# A two-helix minibinder against PagL

Aspartate stood out at this site on PagL, the lipid A deacylase of Bordetella bronchiseptica: a single acidic side chain lay among strands rich in aromatic and aliphatic residues. All structures and binding outcomes here were computed, and none was measured.

Target sequence: CATAQAQPTQGGVSLHYGIGDHYQRVTLNYETPTLWSHQFGGNWGRLDLTPELGASYWWADGSRSPGHVWQASAIPMFRWWTGERFYIEAGIGATVFSSTSFADKRIGSAFQFGDHIGLGFLLTPSNRIGLRYSHFSNAGIKEPNPGLDIVQLTYTYQF

Starting binder, 65 residues: DDDDEEELQERLLREFVEAMGIFFGGDDDDEVVFEAIRILIKVMLYQIFGPEAVELFEELVRRLQ

Here is the predicted structure of the unmutated complex.
Amino acid sequence: CATAQAQPTQGGVSLHYGIGDHYQRVTLNYETPTLWSHQFGGNWGRLDLTPELGASYWWADGSRSPGHVWQASAIPMFRWWTGERFYIEAGIGATVFSSTSFADKRIGSAFQFGDHIGLGFLLTPSNRIGLRYSHFSNAGIKEPNPGLDIVQLTYTYQF
Amino acid sequence: DDDDEEELQERLLREFVEAMGIFFGGDDDDEVVFEAIRILIKVMLYQIFGPEAVELFEELVRRLQ
Repeated sequence: CATAQAQPTQGGVSLHYGIGDHYQRVTLNYETPTLWSHQFGGNWGRLDLTPELGASYWWADGSRSPGHVWQASAIPMFRWWTGERFYIEAGIGATVFSSTSFADKRIGSAFQFGDHIGLGFLLTPSNRIGLRYSHFSNAGIKEPNPGLDIVQLTYTYQF
Repeated sequence: DDDDEEELQERLLREFVEAMGIFFGGDDDDEVVFEAIRILIKVMLYQIFGPEAVELFEELVRRLQ
């Protein structure tokens, strides 16, 4: 293929590194093939739905307790390719933490919703980098619901 | 007021279910897809920032129409 223009992906693997309020996160993430796409008229670009499945490890600074937690996530991620190499993304996904407490926070339930927004760039036909903000909460279903926030750098190798 | 926020939560849930049906229904009209996107944005704004952010977003959308 002679173009660097974004195409619906046939899958991919990502590594995410994130920093939050006195805690950090690493994620190994799999993107499925894109399941659905919509091409807008008027040069507005293309919206892709690309599910992601991830496993994450979180760890806290210093005196915060508990000091770690594992997480598994599934995200129907929408990516809006507004040009050849740039996208913005958003998704609401489901996640399960291995504990209901982490980093001096009680999060109410092991099951949480994740809200994700981000942007990224296609460096080559197979390599993407991005910046993603994620907010994990139980959507007020159960108290306490303080939320976990994290900003992440992402690298994706897409097939 | 708690009743107002509870009504917003119920409305957002109904809208979210409708938006998911659009994606599974295969409708590819631009305006239908944009409406689904607006609904997803509202749900995210509510979950991240709370009901006031949804009210602001709805006001901005209304002014653009």

That aspartate, target Asp115, met the binder's second helix. Each trial was built on and compared with the best design so far, called the working design.

## Trial 1: Leu13→Phe + Asp27→Val + Gln47→Asn

Binder Leu13 in helix 1 and Asp27 in the loop had no steady target contact, while Gln47 in helix 2 hydrogen-bonded to target Asp115 and, through backbone, His135. The swaps were predicted to render the binder more potent, and all were kept.

Asn47 preserved both bonds, Val27 gained packing and a backbone hydrogen bond with target Trp36, and Phe13 found no steady partner. Binder Phe16 now reached target Ile92, and binder Met20 reached target Pro76 and Phe78. The added packing probably helped, though no single swap could be credited.

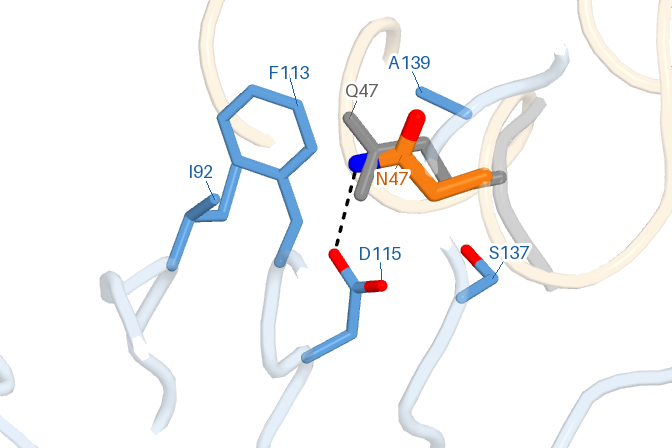
Gln47→Asn, with the old side chain gray, the new one orange, and target residues including Asp115 and Ser137 blue. Each close-up shows one of several predicted models, with close polar atoms joined by dashes; the text goes by what most predictions agree on, which may be fewer bonds.

## Trial 2: Val43→Phe

Val43, in binder helix 2, rested against target Ile92. The swap boosted predicted affinity and was carried forward.

Phe43 touched both Ile92 and Phe113 of the target, and binder Phe13 also met Phe113. The larger ring probably completed an aromatic cluster beyond valine's reach.

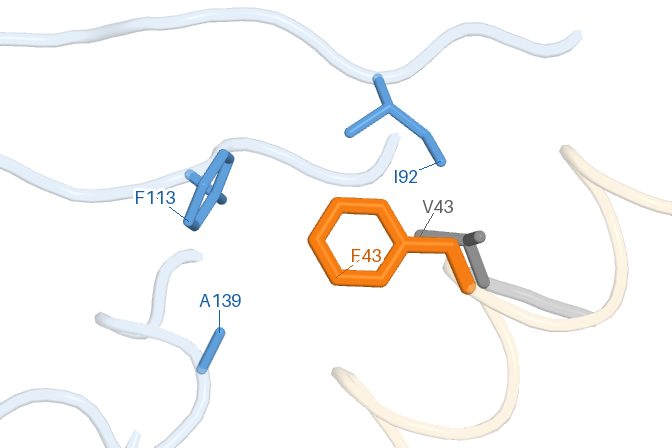
Val43→Phe beside target Ile92, Phe113 and Ala139.

## Trial 3: Asp28→His + Ile37→Asn + Ile48→Thr

Binder loop residue Asp28 hydrogen-bonded to target His38. In helix 2, Ile37 touched target Leu47 and Phe78, and Ile48 touched target Asp115 and His135. Predicted affinity was greatly diminished versus the working design, and the swaps were dropped.

No reliable binding arrangement emerged. Making two hydrophobic contact residues polar may have been costly, but the three effects could not be separated.

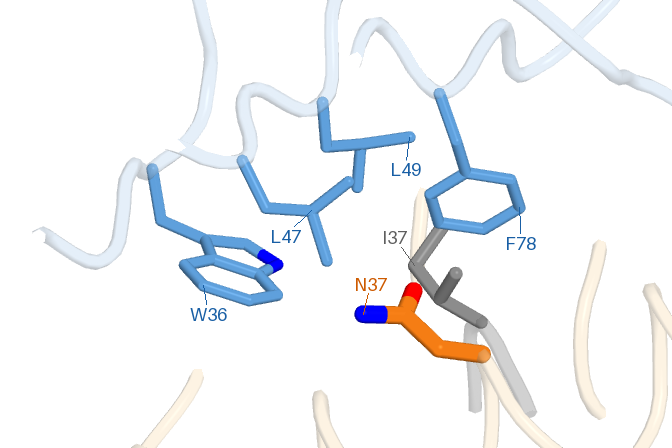
Ile37→Asn near target Trp36, Leu47, Leu49 and Phe78, with the old binder laid onto the new pose.

## Trial 4: Phe43→Ile

Binder Phe43 bridged target Ile92 and Phe113. With isoleucine, the computed binding outlook was strongly negative, so phenylalanine stayed.

Ile43 reached only Ile92, and binder Phe13, Phe16 and Met20 each lost a contact. Hydrophobicity alone seemed insufficient: like valine, isoleucine fell short of target Phe113.

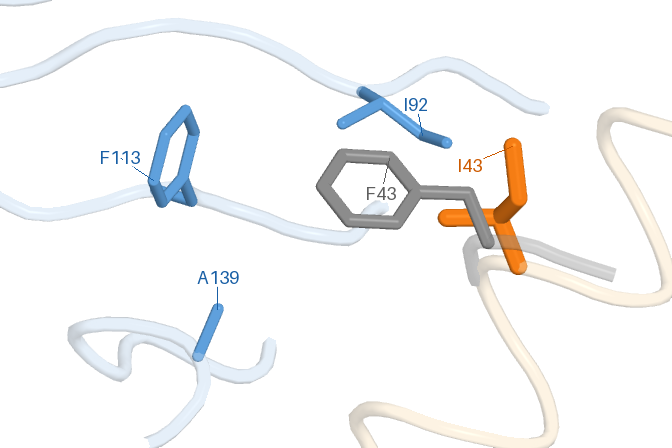
Phe43→Ile beside target Ile92, Phe113 and Ala139.

## Trial 5: Leu8→Glu + Met20→Trp + Gly21→Ala

Of these helix 1 residues, only Met20 steadily touched the target, at Pro76 and Phe78. The swaps were expected to leave the binder far less potent and were discarded.

Trp20 kept those partners and added target Leu49, while Glu8 and Ala21 stayed off the interface. The contacts did not explain the loss.

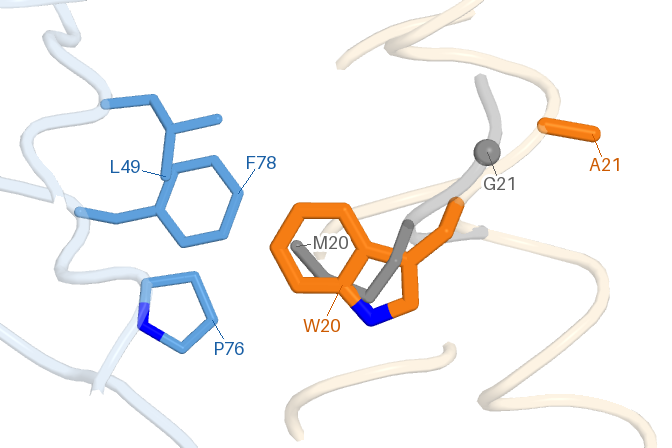
Met20→Trp + Gly21→Ala near target Leu49, Pro76 and Phe78.

## Trial 6: Phe24→Leu

Phe24, in binder helix 1, lay against target Leu35 and Leu49. The swap slightly boosted modelled affinity and entered the working design.

Leu24 only grazed those residues. A smaller side chain may have fitted more easily, but the contacts offered no clear reason.

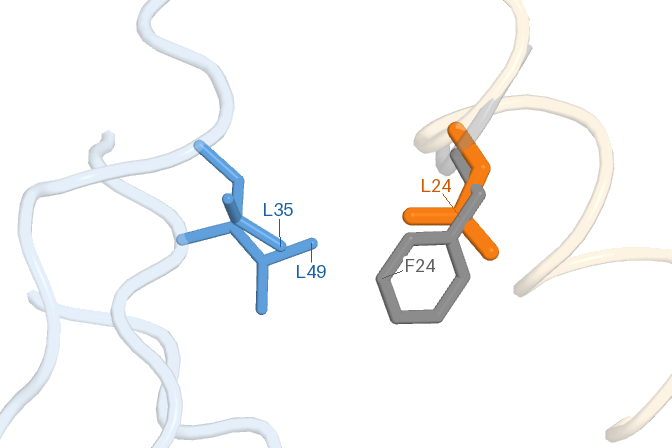
Phe24→Leu beside target Leu35 and Leu49.

## Trial 7: Asn47→Met

Binder Asn47 hydrogen-bonded to target Asp115 and, through backbone, His135. Computed affinity diminished with methionine, and asparagine was retained.

Met47 kept the backbone bond and touched target Ile92, Phe113, Asp115 and Ala139, but lost the hydrogen bond to Asp115. Wider packing apparently did not compensate for depriving the carboxylate of a polar partner.

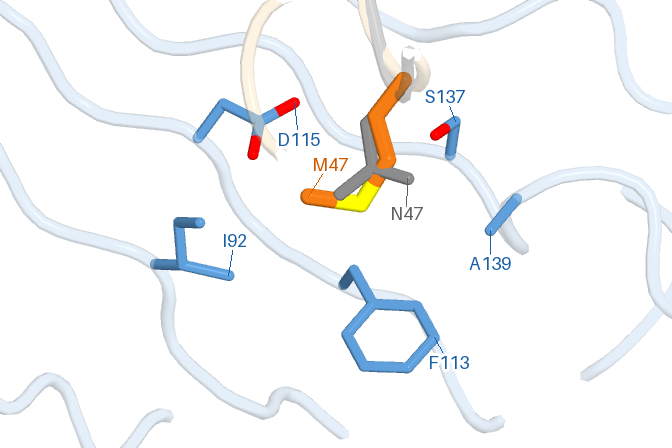
Asn47→Met among target Ile92, Phe113, Asp115, Ser137 and Ala139.

## Trial 8: Val27→Asp + Phe43→Val + Asn47→Gln

These swaps restored three starting residues. Binder Val27 had engaged target Trp36, Phe43 had met target Ile92 and Phe113, and Asn47 had bonded to target Asp115 and His135. The predicted binding outlook was strongly negative, and the working design stood.

Asp27 made no steady contact, Val43 reached only Ile92, and Gln47 touched Phe113 and Asp115 without hydrogen bonding. Trial 2 suggested that losing Phe43 explained at least part of the decline.

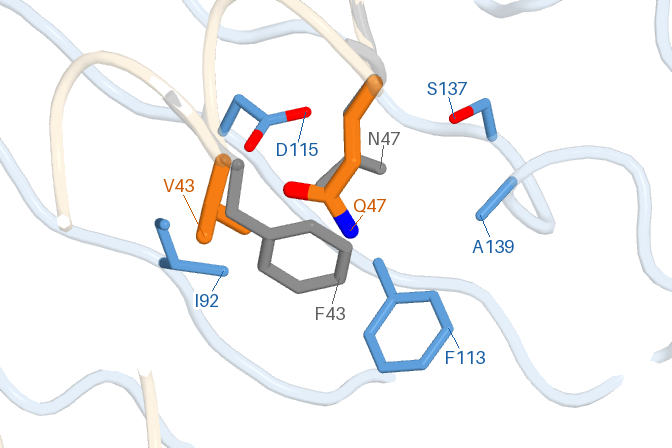
Asn47→Gln + Phe43→Val near target Ile92, Phe113 and Asp115.

## Trial 9: Asp29→Leu

Asp29, in the binder's loop, only brushed target His38. Leucine was predicted to make the binder much less potent and was not kept.

The binder could no longer be placed with confidence. So faint a contact did not explain this; aspartate may instead have stabilized the start of helix 2, as it often does just before a helix.

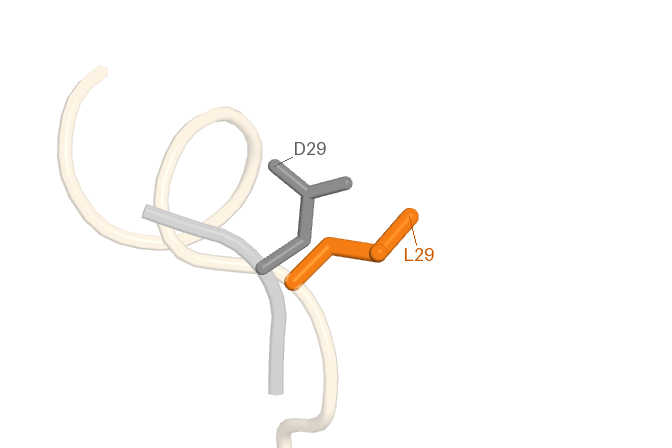
Asp29→Leu, with the old binder laid onto the new pose and no target residue close enough to draw.

## Trial 10: Ile48→Met

Binder Ile48 sat against target Asp115 and His135. The swap left predicted affinity about the same and was not adopted.

Met48 touched target Asp115 and Tyr133. Binder Glu6 gained a salt bridge with target Lys142, while binder Asn47 lost its backbone bond to target His135. Such gains and losses may have balanced.

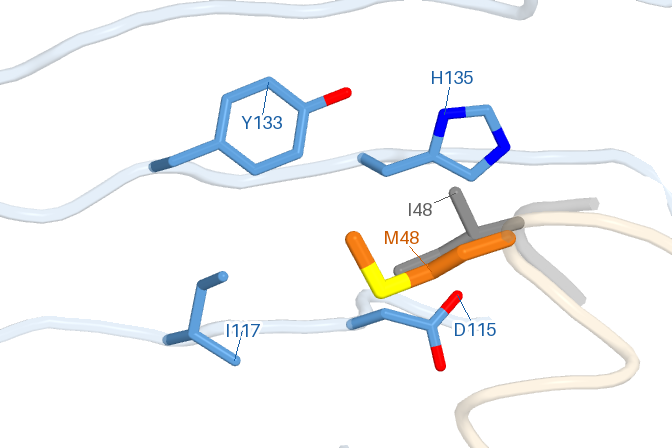
Ile48→Met beside target Asp115, Ile117, Tyr133 and His135.

## Trial 11: Asp30→His + Ile37→Val + Asn47→Leu

Asp30, at the start of binder helix 2, hydrogen-bonded to target His38 and the Gly41 backbone and touched target Phe40. Binder Ile37 met target Leu47 and Phe78, and binder Asn47 bonded to target Asp115 and His135. Modelled affinity fell far below that of the working design, and the swaps were dropped.

No dependable pose was found. Replacing two hydrogen-bonding residues was a plausible cause, though none of the swaps was isolated.

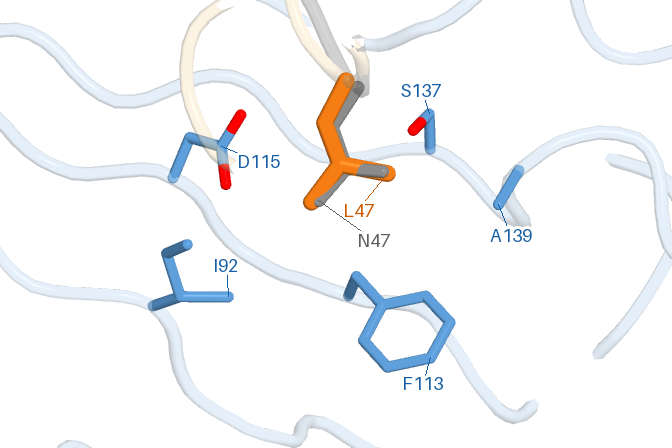
Asn47→Leu near target Phe113, Asp115 and Ser137.

## Trial 12: Phe16→Leu + Asp28→Tyr + Ile48→Tyr

On the binder, Phe16 touched target Ile92, Asp28 bonded to target His38, and Ile48 met target Asp115 and His135. The computed binding outlook was strongly negative, so none of the swaps was kept.

Leu16 touched target Ile92 and Phe113, Tyr28 reached target Leu35, Trp36 and Leu49, and Tyr48 met target Asp115 and Tyr133. The binder shifted, and target Trp36 lost its packing with binder Phe23 and its backbone bond with binder Val27. The bulky tyrosines may have favored a poorer alignment.

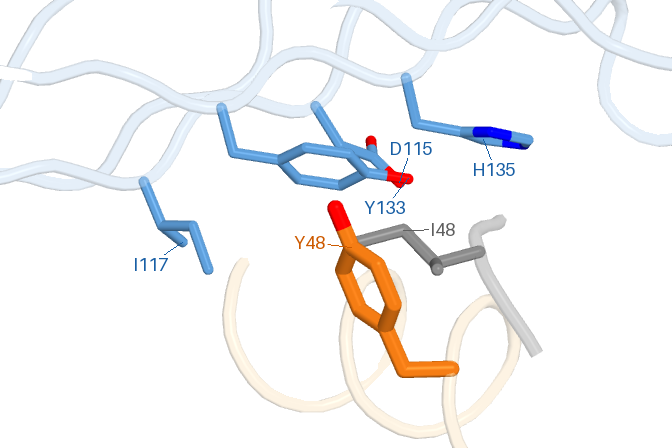
Ile48→Tyr beside target Asp115, Ile117, Tyr133 and His135.

## Trial 13: Phe23→Val + Asn47→Arg + Ile48→Thr

Phe23, in binder helix 1, lay against target Trp36 and Phe78, while binder Asn47 and Ile48 both engaged target Asp115 and His135. The swaps were predicted to render the binder far less potent and were set aside.

Val23 kept both partners, and Arg47 formed a salt bridge with target Asp115 and a hydrogen bond to target Ser137. However, Thr48 had no steady contact, and binder Phe13 and Phe43 both left target Phe113. Lost packing probably outweighed the new polar contacts.

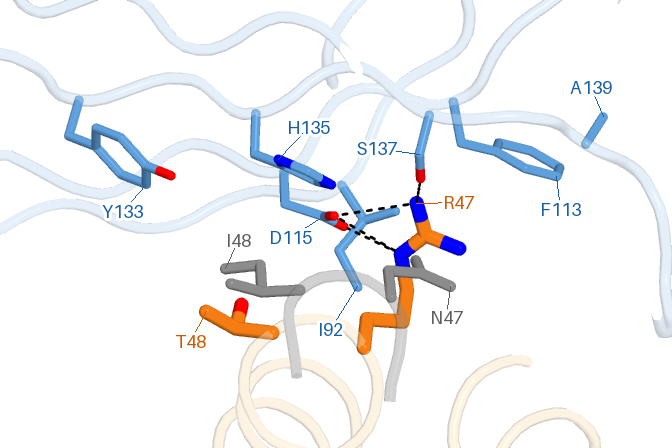
Asn47→Arg + Ile48→Thr near target Phe113, Asp115, His135 and Ser137.

## Trial 14: Phe23→Ala

Binder Phe23 spanned target Trp36 and Phe78. The swap severely compromised predicted affinity, and phenylalanine stayed.

Ala23 touched only Phe78. Binder Val27 also stopped packing against target Trp36, and binder Leu40 moved off target Phe78, suggesting that the ring had supported the surrounding interface.

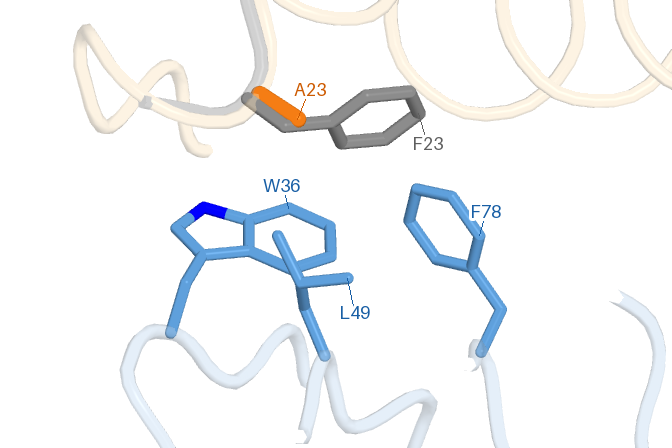
Phe23→Ala beside target Trp36, Leu49 and Phe78.

## Trial 15: Asp30→Thr

Binder Asp30 engaged target His38, Phe40 and the Gly41 backbone. Expected affinity was greatly diminished with threonine, so aspartate remained.

Thr30 kept only the hydrogen bond to His38, and binder Val33 lost contact with target Phe40. A lone hydroxyl probably could not bridge the target's strand and loop as the carboxylate had.

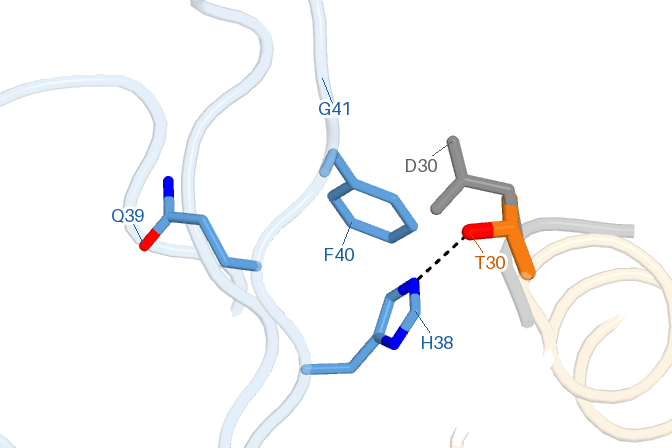
Asp30→Thr beside target His38, Gln39, Phe40 and Gly41.

## The final design

The best design came from trial 6 and carried Leu13→Phe + Phe24→Leu + Asp27→Val + Val43→Phe + Gln47→Asn. It was predicted to bind far better than the start, with a confidently modelled interface.

Final sequence: DDDDEEELQERLFREFVEAMGIFLGGVDDDEVVFEAIRILIKFMLYNIFGPEAVELFEELVRRLQ

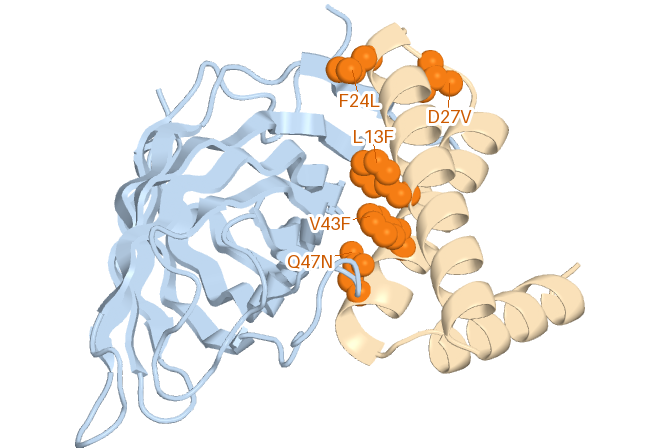
The final complex, with the target pale blue, the binder pale orange, and side chains that differ from the start as orange spheres.

## What the predictions favored

The predictions favored a hydrophobic binder face with polar anchors at either end. Single swaps supported phenylalanine at binder position 43, across target Ile92 and Phe113, and at 23, across target Trp36 and Phe78. They also supported aspartate at 30, bonding to target His38 and Gly41, and asparagine at 47, bonding to target Asp115.

Elsewhere on the binder, position 48 accepted isoleucine or methionine, and 24 slightly preferred leucine to phenylalanine. Phe13, Phe16, Met20, Val27 and Ile37 supplied packing but were changed only in combinations.

The predictions argued against shrinking binder Phe23 or Phe43, removing the anchors' hydrogen bonds, or putting leucine in place of loop Asp29. Extra contacts alone did not reliably improve predicted binding.